# Substitutions in a minibinder against a Caudoviricetes amidase

Target, an amidase from Caudoviricetes: MSFVNLKWKKRDATDYIYIVKRDLKGVDIETLRNKCIRKGGLDTGYHYVIRANGDVEPDRPDYAYAGWCFAHEERSVSVLIDTAGTGKVTMASKKALKKILSKYPKAEVKEVEMSEEEEI

Starting binder: QILFFNGRSIRRLLSQLTPEELEELKAQFIEWAKEQGFTEEEIRKLFESGNTEFFAIFLREVIRSQQ

Predicted starting complex, target first:
């Protein structure tokens, strides 16, 4: 019996960078991923999670389709920024985000309001 | 055969499969589950309950092993 091969589909382009900001309430990326898995996903659906201290935690491979882009998954990078209860993006997180944006200088940045329940 | 994960959910992935492909994937999942120590009764209960968590774990292992 042959084993089924499963690969990430490479996206067609990087025209958009979607940014979601949310208080992650101190949960680690494995816990975020497991919540998505229970809802029928394979990962968080984000390429990058940026913590309030500026740490960047990759999840979905950079070249892959985005997870949370409202029908633009084939042309988007998706970023989740942890506000850590402050309601704001820290200076460290802004610096980390700027570094990601510099990889895609022509991409349109789209800030999206999205709850955890909407991430599926 | 090669399946491409192209979005957010397993449901979207499965919607792309023929019935034959789906049955082959299910058979491979069953073999994987037995290797994890699941009995045939436990596997049947997974299918009856609609619990997709272990199926997602299986698929994640597959995608990581191919990359």
């Amino acid at each position: 019996m042959s084993f089924v091969n499963l690969k990430w589909k490479k996206r067609d382009a990087t025209d958009y960078i979607y940014i979601v900001k949310r208080d992650l309430k101190g949960v680690d990326i494995e816990t975020l991923r497991n919540k998505c898995i229970r809802k029928g996903g394979l990962d968080t659906g984000y390429h990058y999670v940026i913590r309030a201290n500026g740490d960047v935690e990759p999840d979905r491979p950079d070249y892959a389709y985005a997870g949370w882009c409202f029908a633009h998954e084939e042309r988007s990078v998706s970023v989740l920024i942890d506000t850590a209860g402050t309601g704001k993006v820290t200076m460290a997180s802004k610096k980390a985000l700027k570094k990601i944006l510099s990889k895609y200088p022509k991409a349109e940045v789209k800030e999206v309001e999205m709850s955890e329940e909407e991430e599926i | 055969q090669i399946l491409f994960f192209n979005g957010r959910s397993i449901r979207r992935l499965l919607s792309q499969l023929t019935p034959e492909e789906l049955e082959e994937l299910k058979a491979q999942f069953i073999e994987w589950a037995k290797e994890q120590g699941f009995t045939e009764e436990e596997i049947r209960k997974l299918f009856e309950s609609g619990n997709t968590e272990f199926f997602a774990i299986f698929l994640r292992e597959v995608i990581r092993s191919q990359q």

All structures and binding effects here come from computation, not measurement.

## N6V, A56L and I63T

Binder loop residue N6 rests against target K9 and Y65. In helix 4, A56 grazes target I37, G41 and L42, while I63 contacts target L6, K7 and W8. Do these substitutions help, hurt or leave predicted binding unchanged?

They hurt badly, and the starting design remains the reference. No reliable pose emerges, so contacts cannot identify the cause.

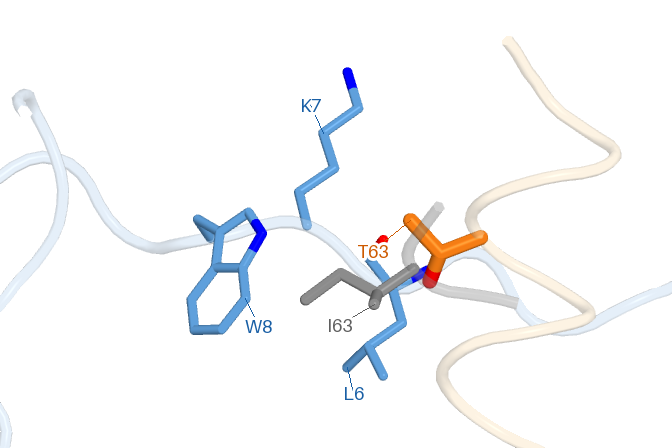
I63T, overlaid on the earlier pose, with the old side chain gray, the new one orange and target L6, K7 and W8 blue. In every panel, a dashed line is a polar contact in that particular model; the description keeps to bonds found in a majority of the models.

## I63L

Only I63 changes, beside target L6, K7 and W8. Does the I63L mutant lose predicted affinity?

No, affinity is about preserved in the model, and the reference stays. Leucine keeps all three contacts, probably because it matches isoleucine in size and hydrophobicity.

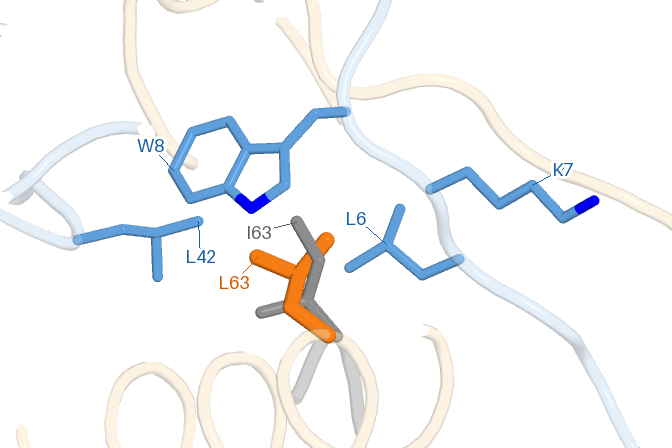
I63L beside target L6, K7, W8 and L42.

## Q66N

Q66, late in helix 4, lies against target N5 and L6. True or false: Q66N is predicted to outperform the reference.

True, and it becomes the reference. Asparagine hydrogen-bonds to target N5 and the backbone of L6, suggesting that the shorter amide fits this strand better.

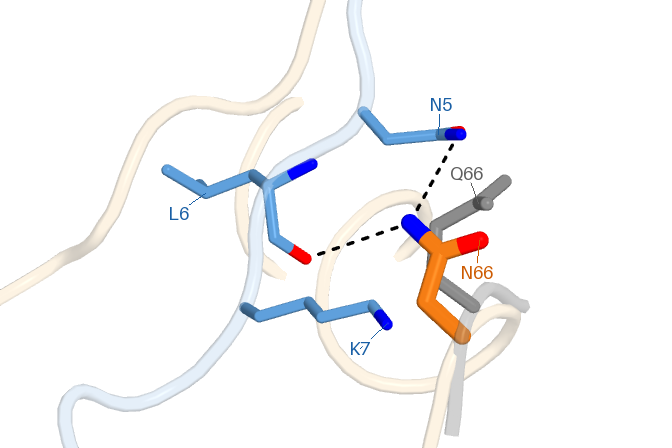
Q66N beside target N5, L6 and K7.

## F5P and N6D

In the binder's strand, F5 pairs its backbone with target K7 and K9 and contacts W8 and L42. Neighboring N6 touches target K9 and Y65. Is the predicted effect of these substitutions helpful, harmful or neutral?

Harmful. Proline, which has no backbone NH, loses the pairing, and aspartate sits near the like charge of target E73. Either could contribute.

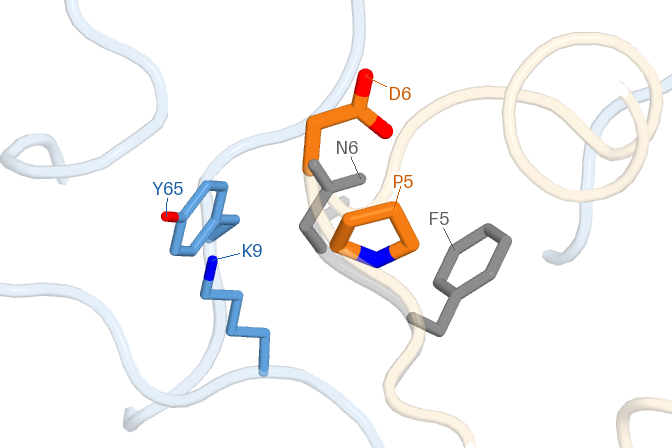
F5P and N6D near target K9 and Y65, with the old binder overlaid on the new pose.

## I10P

I10, in helix 1, touches target G40 and L42 and shares a backbone hydrogen bond with G40. Does the I10P mutant lose predicted affinity?

Yes, a great deal, and no dependable pose is found. Proline may disturb the local backbone in this sequence, though there are no contacts to confirm it.

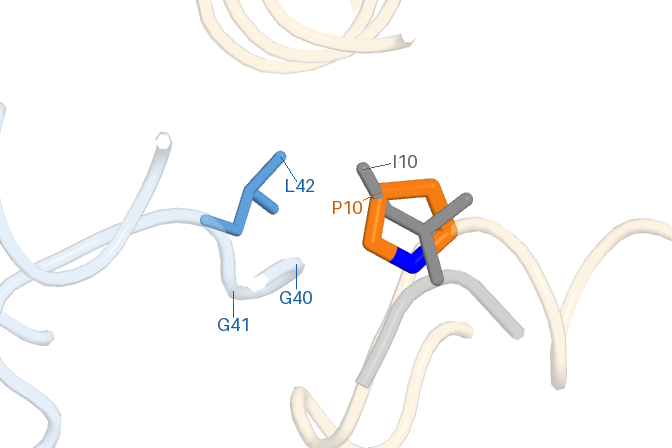
I10P with target G40, G41 and L42.

## F5L, Q28L and N66R

The F5 ring meets target W8 and L42, Q28 in helix 2 contacts target F3 and V4, and N66 bonds to target N5 and L6. True or false: this mutant is expected to bind better than the reference.

False, it is expected to underperform. Position 5 keeps its backbone pairing but loses target L42, while positions 28 and 66 lose their hydrogen bonds and touch only target F3. Any of these losses might matter.

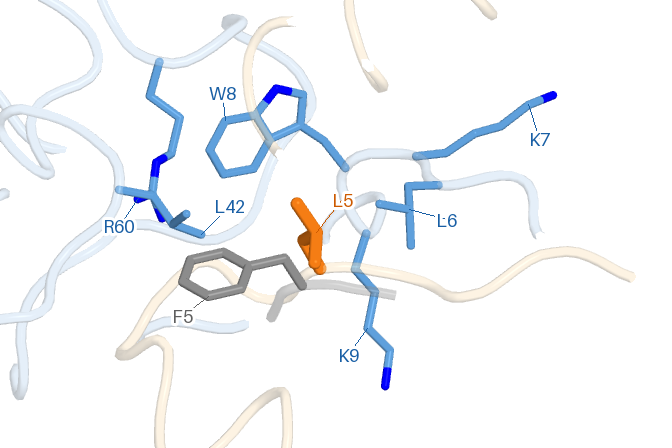
F5L among target L6, K7, W8, K9, L42 and R60.

## V62L

V62, in helix 4, leans on target L6. Does V62L help, hurt or make no difference to modelled binding?

It helps, and joins Q66N in the reference. Leucine touches the same residue, and binder Q1 gains contact with target V4. The longer side chain plausibly fills the space around target L6 more snugly.

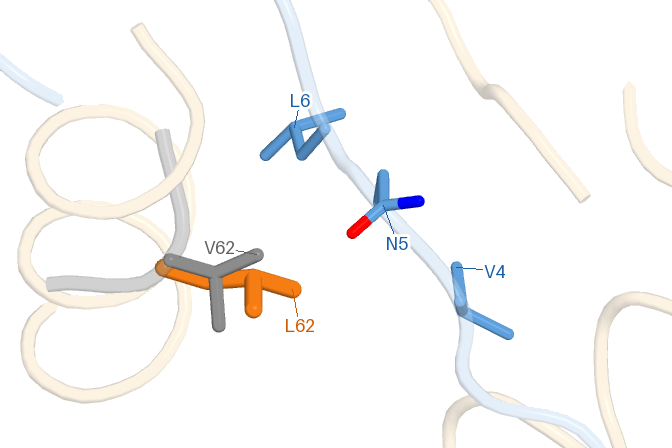
V62L beside target V4, N5 and L6.

## Q1V, L3Q and F4I

Along the binder's strand, Q1 pairs with target N5, L3 pairs with target N5 and K7, and F4 lies across target K7 and K9. Does this mutant lose computed affinity?

Yes, by a large margin. The strand appears to slip by one residue: I4 takes over the bonds from binder F5 to target K7 and K9, and Q3 shifts to target K9. This altered register may explain the loss.

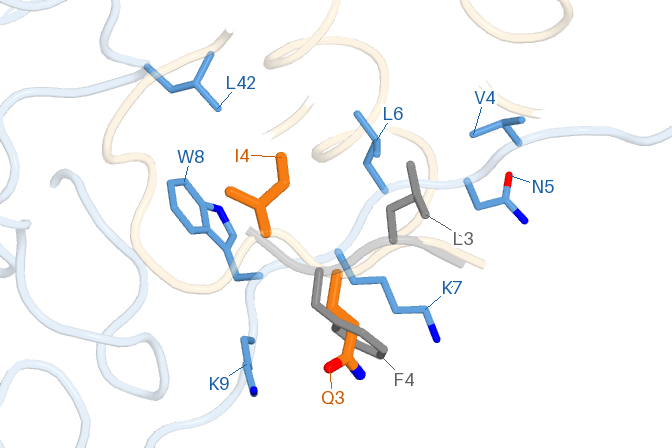
F4I and L3Q along target V4 through K9, with L42.

## L3N and A56I

The side chain of binder L3 touches target V4, while A56 only brushes target I37, G41 and L42. True or false: this mutant should beat the reference in predicted binding.

False, it falls far short. N3 keeps the backbone pairing but loses target V4, and I56 presses against target I37, G40 and L42. Lost hydrophobic contact, crowding or both could be responsible.

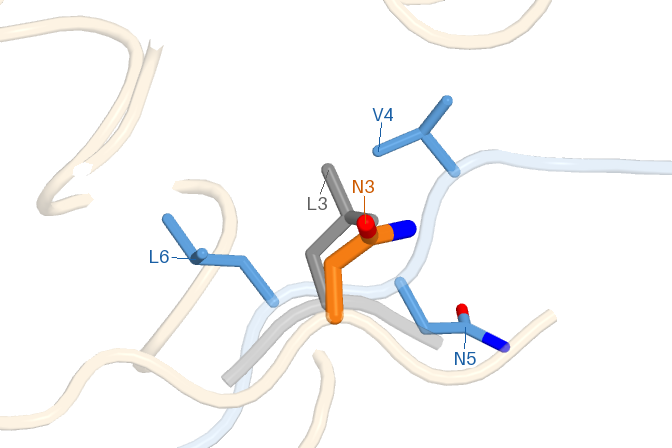
L3N beside target V4, N5 and L6.

## I57R

I57, in helix 4, hardly reaches target I37. Would you rate I57R helpful, harmful or neutral for predicted binding?

Neutral, so it is not kept. Arginine finds no lasting partner, which suggests that this position contributes little to the interface.

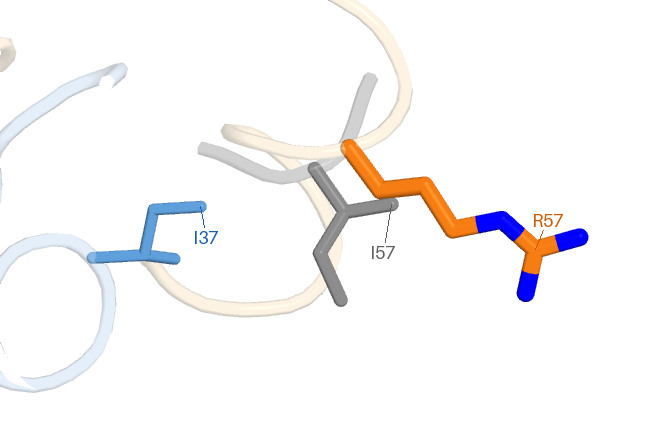
I57R near target I37.

## A56Y

Binder A56 sits just within reach of target I37, G41 and L42. Does the A56Y mutant lose modelled affinity?

Yes, it does. Tyrosine contacts target I37 and G40, while binder E53 and R60 lose contact with target R38 and R33, respectively. A bulky residue probably disturbs the fit here, consistent with the mutants containing A56L and A56I.

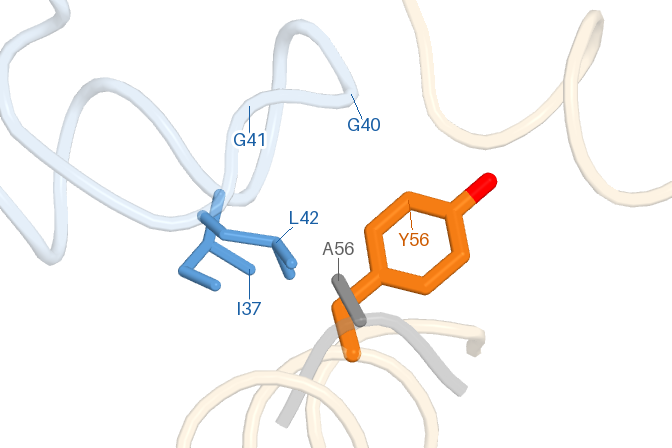
A56Y against target I37, G40, G41 and L42.

## F4L, F5I and L62V

Binder F4 covers target K7 and K9, F5 meets target W8 and L42, and L62 touches target L6. True or false: this mutant is predicted to outperform the reference.

False, it underperforms. L4 loses target K7, although I5 keeps its pairing and V62 still reaches target L6. Undoing V62L likely costs something, but the strand substitutions may share the blame.

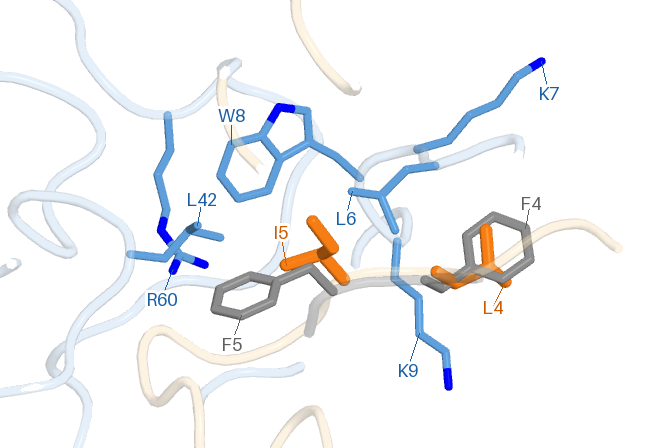
F5I and F4L with target L6 through K9, L42 and R60.

## I63M

Binder I63 sits against target L6, K7 and W8. Does I63M help, hurt or leave computed binding as it is?

It hurts. Methionine touches the same three residues, so those contacts do not explain the result. Its greater flexibility may be a cost.

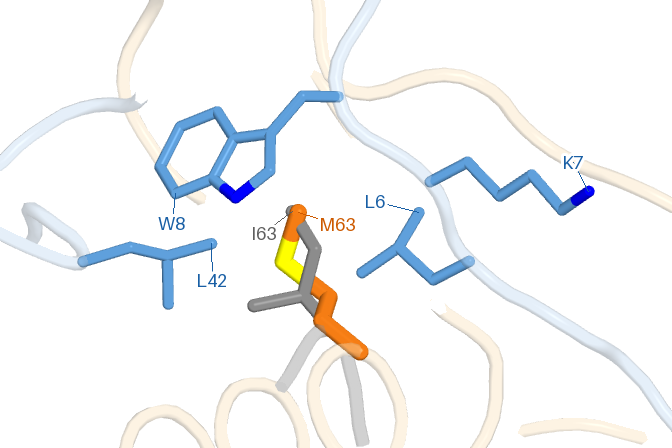
I63M beside target L6, K7, W8 and L42.

## I63L alongside L62 and N66

I63 still contacts target L6, K7 and W8 in the reference carrying V62L and Q66N. Does I63L lose predicted affinity in this setting?

No, it roughly ties, and the reference is unchanged. Leucine again retains those contacts and seems interchangeable with isoleucine.

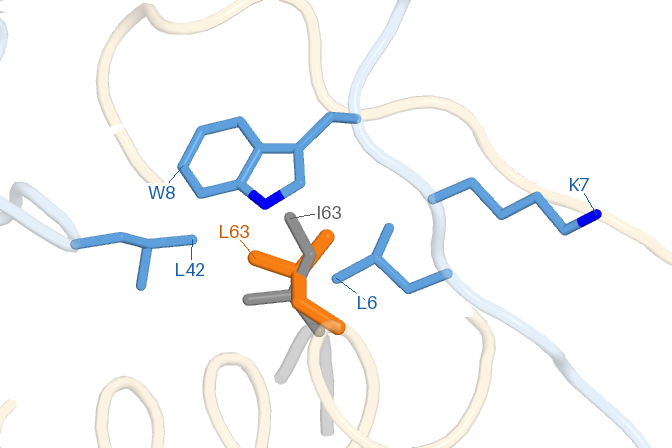
I63L in the updated reference, near target L6, K7, W8 and L42.

## N66K

Binder N66 hydrogen-bonds to target N5 and the L6 backbone. True or false: N66K is expected to bind better than the reference.

False, the two come out about level, and N66 stays. Lysine makes no persistent target contact, so the hydrogen bonds appear dispensable here and may not fully explain the earlier Q66N gain.

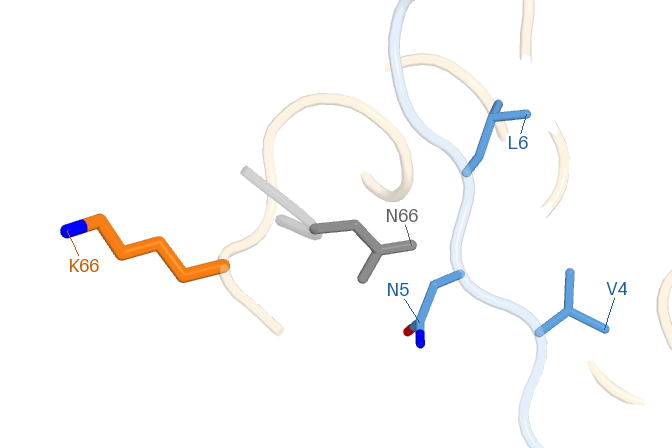
N66K near target V4, N5 and L6.

## I2A and E24L

Strand residue I2 touches target K7, and E24 in helix 2 hydrogen-bonds to target S2. Are these substitutions helpful, harmful or neutral for modelled binding?

Neutral, and neither is kept. A2 only skims target N5, while L24 settles against target V4. The new contact may offset the losses, or both positions may matter little.

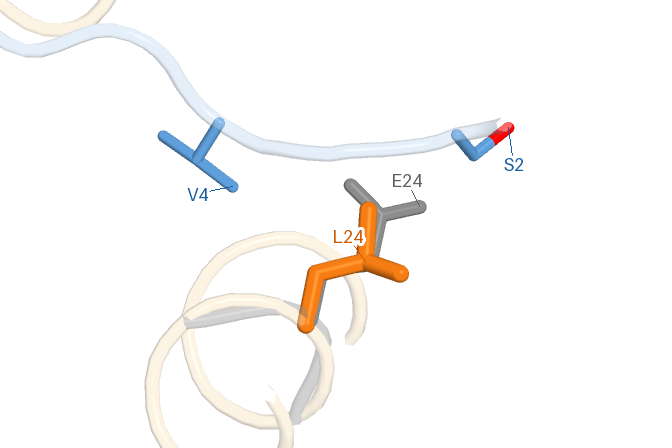
E24L near target S2 and V4.

## F4Y, N6G and I10P

Binder F4 contacts target K7 and K9, N6 contacts target K9 and Y65, and I10 contacts target G40 and L42. Does this mutant lose predicted affinity?

No, it gains affinity in the model and becomes the reference. Y4 keeps both lysine contacts, G6 makes only glancing ones, and P10 rests on target G41 and L42. Since I10P alone does so poorly in an earlier reference, context evidently matters. Glycine might let the loop accommodate proline, but no substitution can be credited individually.

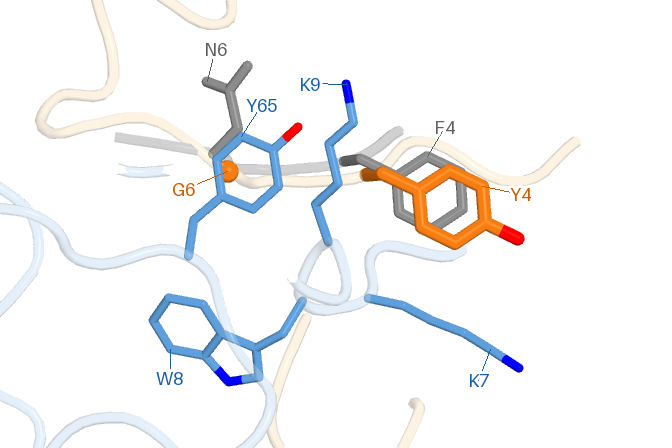
F4Y and N6G with target K7, W8, K9 and Y65.

## L13F and I63L

L13, in helix 1, now scarcely reaches target L6, while I63 touches target L6, K7 and W8. True or false: this mutant is predicted to outperform the reference.

True, and both substitutions are kept. F13 packs against target L6, and L63 preserves the existing contacts. The earlier I63L ties hint that the larger ring is responsible, though L13F is never tested alone.

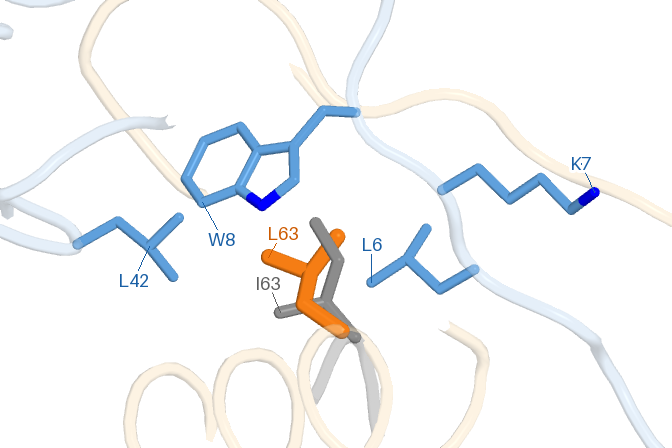
I63L in the double mutant, beside target L6, K7, W8 and L42.

## What this target wants from a binder

The best design carries F4Y, N6G, I10P, L13F, V62L, I63L and Q66N. It has a confidently modelled interface and is predicted to bind far better than the starting design.

Final binder: QILYFGGRSPRRFLSQLTPEELEELKAQFIEWAKEQGFTEEEIRKLFESGNTEFFAIFLRELLRSNQ

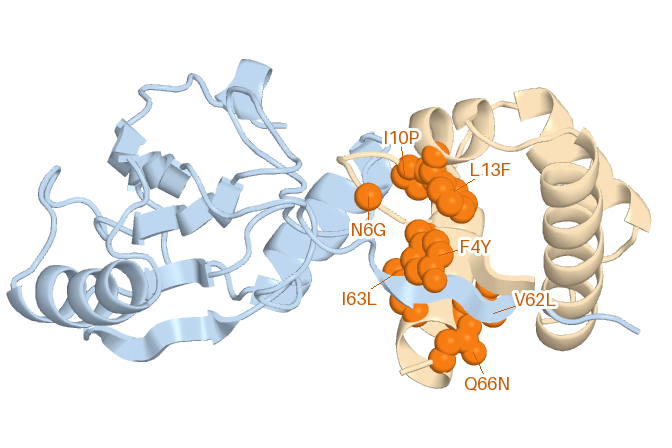
The final complex, with the target pale blue, the binder pale orange and substituted side chains as orange spheres.

The predictions favor a binder strand whose positions 1, 3 and 5 pair with the target backbone from F3 to K9. The preferred strand has leucine at 3 against target V4, an aromatic ring at 4 across target K7 and K9, and phenylalanine at 5 against target W8 and L42.

They also favor surrounding target L6 with hydrophobic side chains: phenylalanine at 13, leucine at 59 and 62, and leucine or isoleucine at 63. Binder Q28 supplies a hydrogen bond to the target V4 backbone. At 66, asparagine beats glutamine, although lysine does about as well as asparagine. Position 56 is best left small, while 57 tolerates arginine.

The predictions argue against bulk at 56 and methionine at 63. Combined substitutions also caution against polar residues at 3 and proline at 5. Proline at 10 is favored only in company with other changes, so it should be judged together with the sequence around it.